# A minibinder against UPF0303 protein MODMU_2144

The binder covers a mostly helical surface of the bacterial UPF0303 protein MODMU_2144, where two phenylalanines, a methionine and an arginine offer side chains to pack against, and nearby backbone offers hydrogen bonds. All structures and binding changes described here are computed, not measured.

Target sequence: MSDFPALAELAAEEAELQLTRFTNDDAWALGSALVARGQAEQLPIAVEVSRNSHQLFHAALTGATPDNDQWIARKARTVHRFGHSSLAVGQRFREMGTTFEEGSGLDPELYAAHGGGFPLLVRDVGPVGVVVVSGLPQVEDHRMVVAALRDLVAQQA

Starting minibinder, 87 residues: SEEERLKKAEKIVGYGVKRIIKGFVEKGIEPNEESYKEGKKEVEKLLKEFAEFFNVSEEDLNLMLSLLEGLTFEKFKEKWEIVLKLP

Backbone model:
């Protein structure tokens, strides 16, 4: 039995989490919410939000390390390449009976299909950027991002 | 390279076949002409879903489907025996 969310659940999250816009102010709001939660819960995370290749937010909380920045870059590359959350990419390979590392053929120094990266999806446009959290077990990194995006989507309604 | 593309396609198809056979074994299905025919159909569906999810080129998808089409009943049974030996 897998401790990972089913791919169908992860796909449903992507269909649900459609933004109406994604401005620099939205990026600040999203990043600030993740930082606020990380500080309140004393989580050793790093957070990054980018639109295309433009970094709009980056923070490293107490306990985060430079290695977290490398994980952020690897997760972000995966999201940019495939247009799905980094956890969904990994889960697709697991449901095929393999792993991203064994089956993708991609350089593991450049790509990671661990949870924590999520595409910034704008309704009727598609992916315009990426939000990434690194520092927790991968499913928790993922869930933290999803929760923050869900709140942002609700604020835009 | 073409050789690297072929090796990758063979691995993905192999994983797909193994996964489908594992599902059949768990359901108590036996390796026969019916399960072979159904198995290839299920693997084809899985490969198409994989390709759509990852935006795999039509050329690479066709390579995977060609490899699947070449899977014989005898090779299918051989893979089935391998799956039965897995923990």
């Amino acid at each position: 039995m897998s401790d990972f969310p089913a791919l169908a659940e992860l796909a449903a999250e992507e269909a649900e989490l459609q933004l109406t816009r994604f401005t620099n102010d939205d990026a600040w709001a999203l990043g600030s919410a993740l930082v606020a939660r990380g500080q309140a819960e004393q989580l050793p995370i790093a957070v990054e939000v980018s639109r295309n290749s433009h970094q709009l937010f980056h923070a490293a909380l107490t306990g985060a390390t430079p290695d977290n920045d490398q994980w952020i870059a690897r997760k972000a590359r995966t999201v940019h390449r495939f247009g799905h959350s980094s956890l969904a990419v990994g889960q697709r390979f697991r449901e095929m009976g393999t792993t991203f590392e064994e089956g993708s053929g991609l350089d593991p120094e450049l790509y990671a299909a661990h949870g924590g990266g999520f595409p910034l999806l704008v309704r009727d446009v598609g992916p315009v950027g990426v939000v990434v959290v690194s520092g927790l077990p991968q499913v928790e990194d993922h869930r933290m991002v999803v929760a923050a995006l869900r709140d942002l989507v609700a604020q835009q309604a | 390279s073409e050789e690297e593309r072929l090796k990758k396609a063979e691995k993905i198809v192999g994983y797909g076949v193994k996964r489908i056979i594992k599902g059949f074994v768990e359901k108590g299905i036996e390796p026969n002409e019916e399960s072979y025919k159904e198995g290839k159909k299920e693997v084809e569906k899985l490969l198409k879903e994989f390709a759509e999810f990852f935006n795999v080129s039509e050329e690479d998808l066709n390579l995977m489907l060609s490899l699947l089409e070449g899977l014989t009943f005898e090779k299918f049974k051989e893979k089935w025996e391998i799956v039965l030996k897995l923990p």

At the start, the binder's first helix meets the target through Lys8, Tyr15 and Arg19, and its second through Leu46, Phe50, Phe53 and Phe54. Each variant makes one swap in the working design, the best binder sequence so far.

1. With the starting design as the baseline, Lys8His raises predicted affinity. In the first helix, the lysine hydrogen-bonds to the backbone of target Ser104. Histidine bonds to the backbone of target Gly103 instead and rests against Ser104, so its compact ring may help by combining polar contact with packing. The swap is kept.

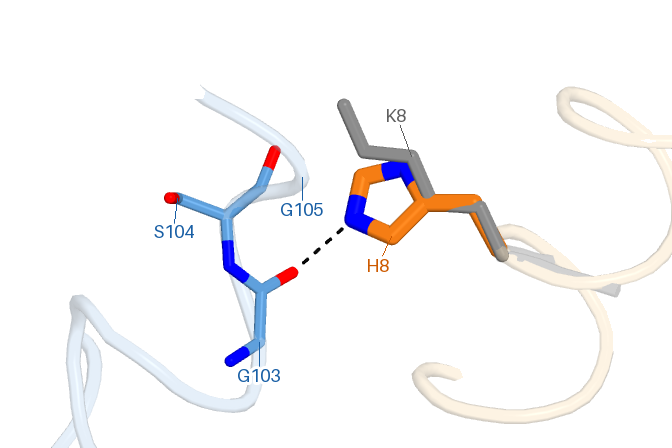
Lys8His beside target Gly103, Ser104 and Gly105, with the old side chain gray, the new one orange and target residues blue. Dashes in these pictures mark polar contacts in a single prediction; some don't hold up in repeat predictions, and the text doesn't count them.

2. The sequence containing Phe54Leu is predicted to bind far more tightly than the working design. This second-helix position keeps target Phe82, Arg92 and Phe93 as partners but, like binder Phe53, gives up target Val89. Binder Phe50 now reaches target Arg92, and binder Asn55 hydrogen-bonds to the backbone of target Phe82. The smaller leucine probably lets its neighbours settle into place, and it is carried forward.

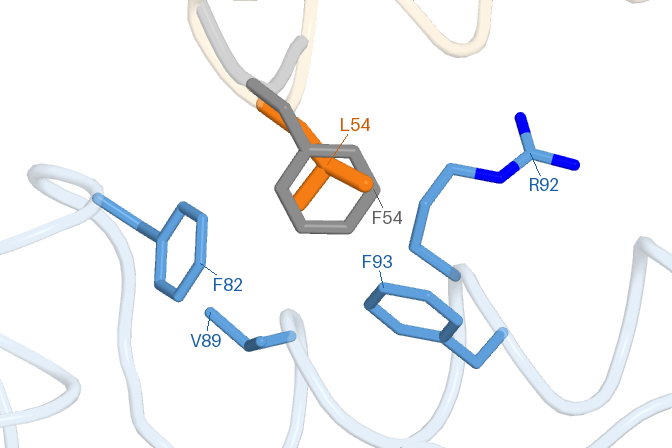
Phe54Leu with target Phe82, Val89, Arg92 and Phe93.

3. Following Gly16Pro, the binder is expected to bind less tightly. Proline presses against target Met96, which glycine only grazes, and binder Ile12 joins it there. However, binder Leu46 loses Met96, and binder His8 no longer rests on target Ser104. Proline lacks the amide hydrogen a helix needs and may distort the first helix. Glycine stays.

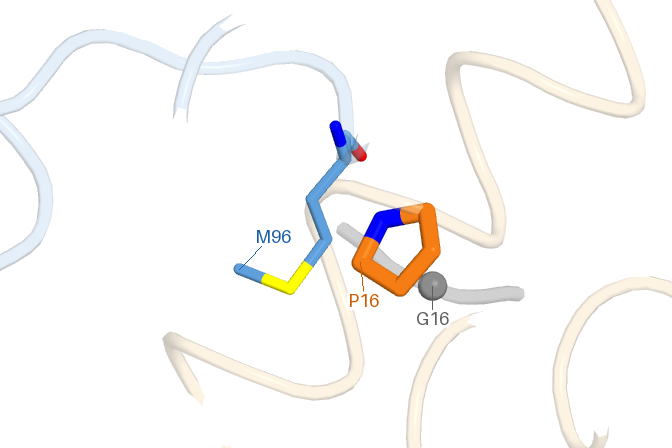
Gly16Pro next to target Met96.

4. Following Leu54Tyr, the modelled complex shows greatly impaired binding. Tyrosine keeps leucine's partners and adds packing and a backbone hydrogen bond with target Val89. Binder Phe53 also regains Val89, while binder Phe50 loses target Arg92. This resembles the arrangement with phenylalanine at position 54, suggesting that a ring here hampers Phe50. Leucine is retained.

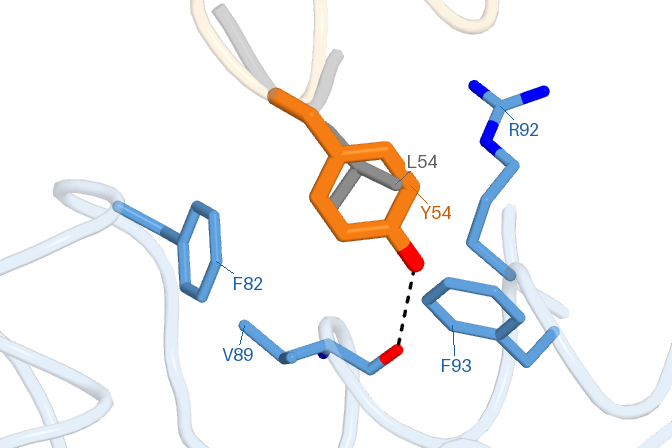
Leu54Tyr among target Phe82, Val89, Arg92 and Phe93.

5. Against the working design, Arg19Phe keeps predicted affinity near baseline. The first-helix arginine hydrogen-bonds to the backbone of target Glu95 and lies against target Met96. Phenylalanine cannot make that bond but spreads over target Glu95, Met96 and Gly97, and the broader packing may offset the loss. The swap is not adopted.

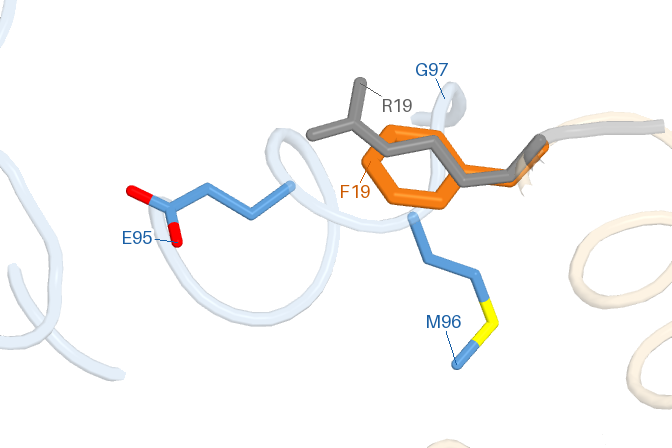
Arg19Phe with target Glu95, Met96 and Gly97.

6. The sequence containing Phe50Arg is predicted to bind far more loosely. From the second helix, phenylalanine contacts target Arg92, Phe93 and Met96. The variant cannot be placed reliably, so its contacts are unknown, but a positive charge plausibly suits neither this nonpolar patch nor the target's arginine. Phenylalanine stays.

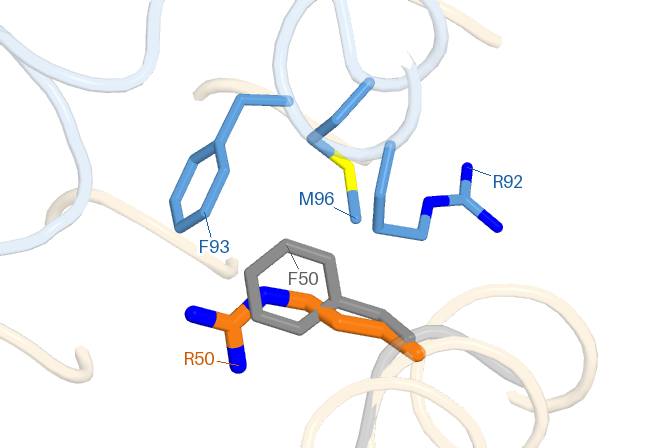
Phe50Arg laid onto the earlier design's pose, with target Arg92, Phe93 and Met96.

7. Following Asn55Val, the binder is expected to hold the target much less tightly. Asparagine, in the loop after the second helix, hydrogen-bonds to the backbone of target Phe82. Valine has no polar side-chain group and hardly reaches that residue. The missing bond is the likely cost, and the swap is dropped.

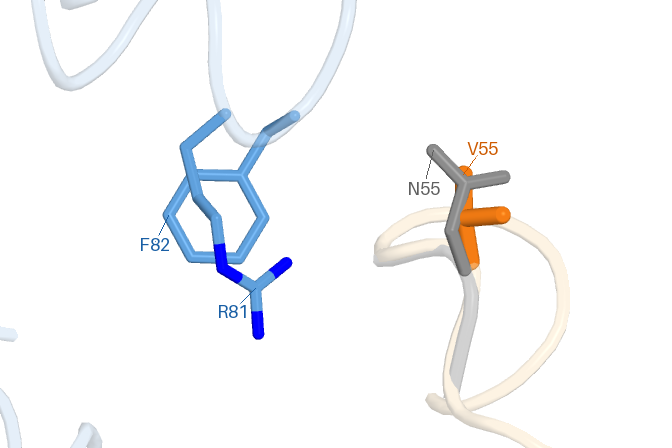
Asn55Val near target Arg81 and Phe82.

8. With Phe53Arg, the complex shows severely impaired binding in the prediction. This second-helix phenylalanine nestles among target Leu7, His84, Ala88 and Arg92, with a backbone hydrogen bond to His84. No dependable placement emerges for the variant, though a flexible, charged chain is presumably a poor substitute for the ring in this niche. The working design is unchanged.

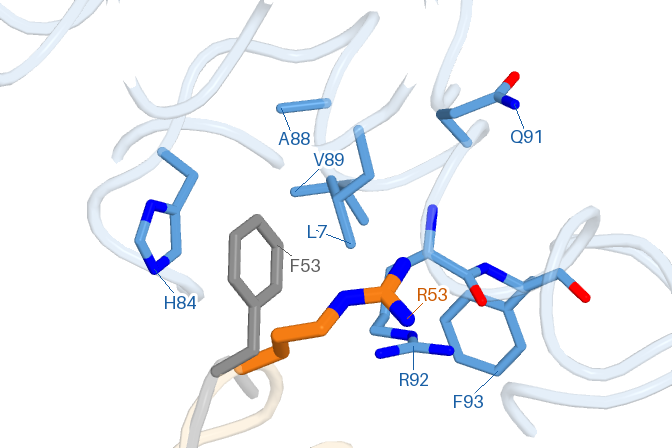
Phe53Arg laid onto the earlier design's pose, with target residues including Leu7, His84, Ala88 and Arg92.

9. Relative to the working design, Phe50Val sharply lowers predicted affinity. The variant's position on the target is too uncertain to assign contacts. Valine is nonpolar but probably too short to span target Arg92, Phe93 and Met96 as the ring does. It is set aside.

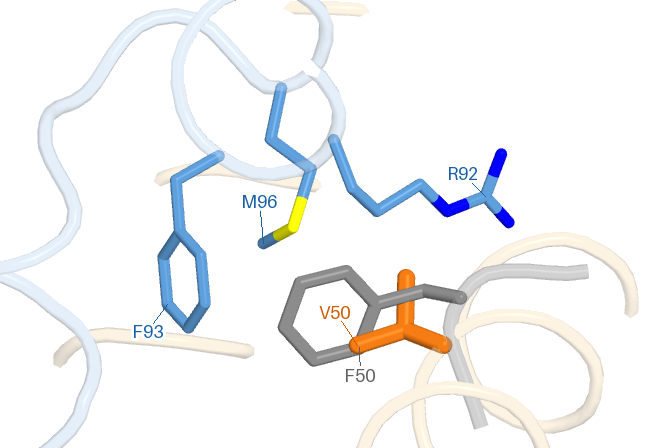
Phe50Val with target Arg92, Phe93 and Met96.

10. The sequence containing Arg19Asn is predicted to bind more tightly. Asparagine preserves the hydrogen bond to the backbone of target Glu95 and the contact with target Met96, and adds target Gly97. Arginine offers the bond and phenylalanine the Gly97 contact, so the advantage may lie in having both. The swap enters the working design.

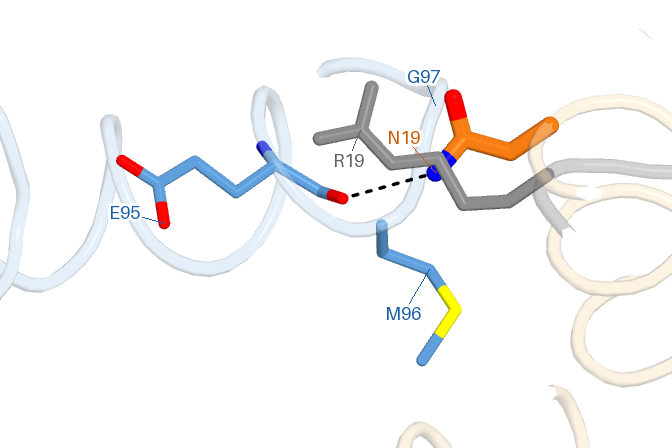
Arg19Asn beside target Glu95, Met96 and Gly97.

11. Following Leu54Met, the binder is expected to bind far less tightly. Methionine touches target Phe82, Arg92 and Phe93 just as leucine does, while binder Ile12 loses target Gly103. These contacts hardly explain so large a drop, though leucine's branched shape may fit better than a flexible chain. Leucine remains.

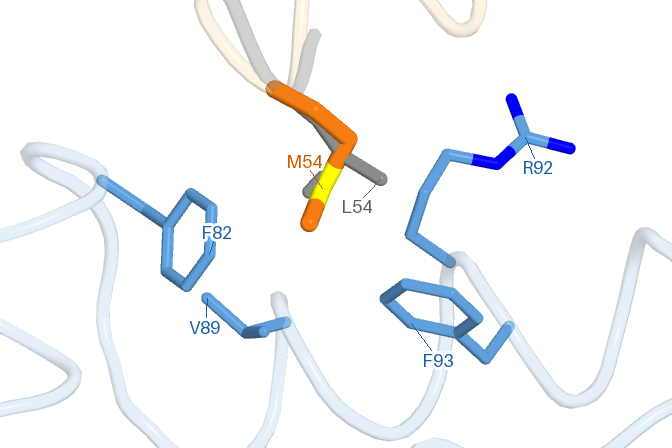
Leu54Met with target Phe82, Val89, Arg92 and Phe93.

12. Following Phe50Ile, the modelled complex shows much weaker binding. Isoleucine keeps target Arg92 and Met96 but misses target Phe93. Binder Asn19 also loses target Gly97, and binder Leu46 loses target Met96, suggesting that the aromatic ring helps seat both helices. The swap is discarded.

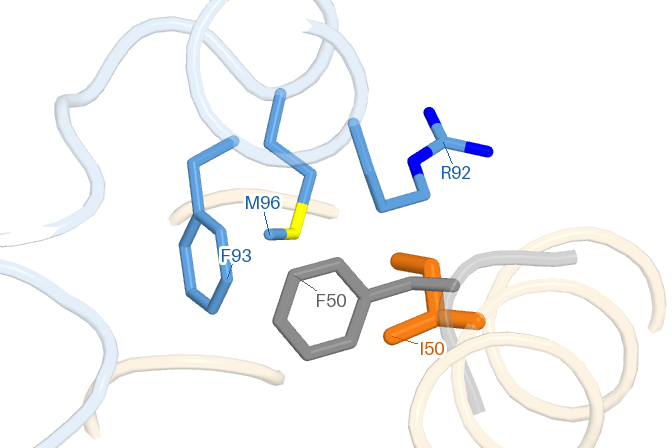
Phe50Ile beside target Arg92, Phe93 and Met96.

13. With the working design as the baseline, Glu49Lys greatly lowers computed affinity. Either side chain at this second-helix position only brushes target Arg92, so direct contacts do not account for the result. Charge acts over longer distances, however, and reversing it may turn attraction to the arginine into repulsion. Glutamate is kept.

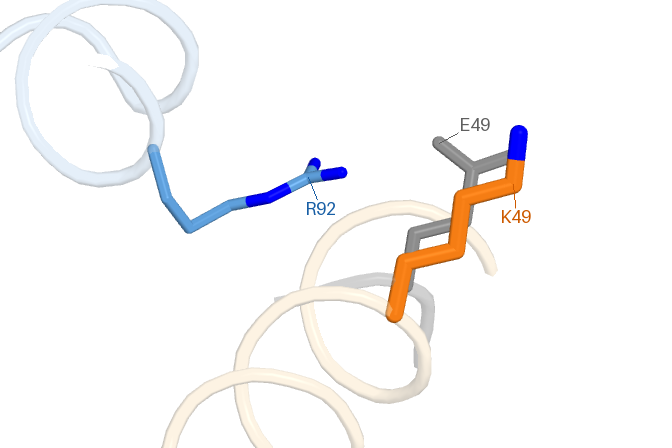
Glu49Lys near target Arg92.

14. The sequence containing Ile12Leu is predicted to bind more tightly. Both isomers lie against target Gly103 from the first helix, so the contacts leave the gain unexplained. Leucine's greater helix propensity or a subtly better fit may contribute. The swap is carried forward.

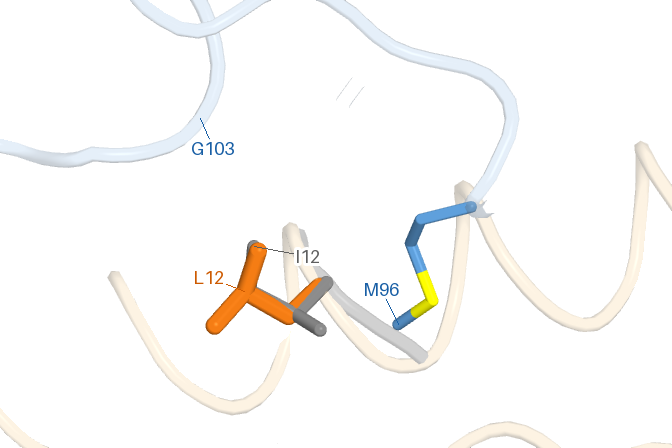
Ile12Leu with target Met96 and Gly103.

15. Following Phe50Glu, the binder is expected to bind far less tightly. The computed complex is too uncertain to show what replaces the ring's contacts with target Arg92, Phe93 and Met96. Glutamate could in principle pair with the arginine, but it lacks the broad aromatic surface this site appears to need. Phenylalanine is retained.

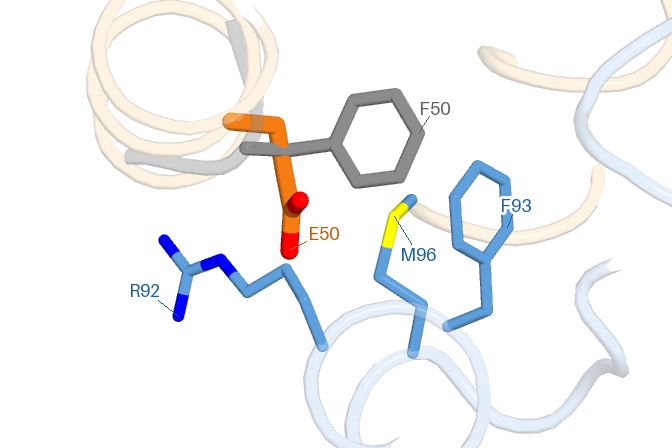
Phe50Glu with target Arg92, Phe93 and Met96.

The best design overall carries Lys8His/Ile12Leu/Arg19Asn/Phe54Leu. It is predicted to bind far better than the start, and its interface is modelled with confidence.

Final sequence: SEEERLKHAEKLVGYGVKNIIKGFVEKGIEPNEESYKEGKKEVEKLLKEFAEFLNVSEEDLNLMLSLLEGLTFEKFKEKWEIVLKLP

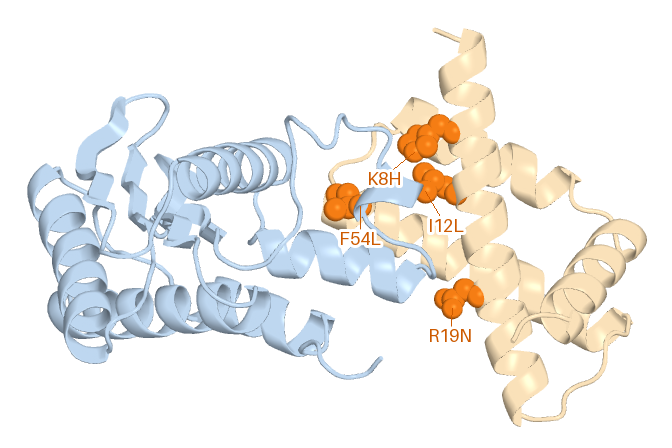
The final complex, with the target pale blue, the binder pale orange and side chains that differ from the start as orange spheres.

Against this target, the predictions favor a nonpolar core on the binder's second helix. Phenylalanine is preferred at position 50, against target Arg92, Phe93 and Met96, and at 53, in the niche by target Leu7 and His84. Position 54 does best with leucine. In the final model, binder Leu46 and Leu47 also cover target Met96, though neither is varied.

Around that core, the predictions favor compact polar side chains that bond to the target's backbone: binder His8 to target Gly103, binder Asn19 to target Glu95, and binder Asn55 to target Phe82. Leucine is preferred to isoleucine at binder position 12. Two untested contacts complete the rim, with binder Lys11 bonding to the backbone of target Glu102 and binder Tyr15 resting on target Thr98.

In the binder, the predictions argue against charged or smaller aliphatic residues at 50, arginine at 53, aromatic rings or methionine at 54, valine at 55, proline at 16, and a positive charge at 49, near target Arg92.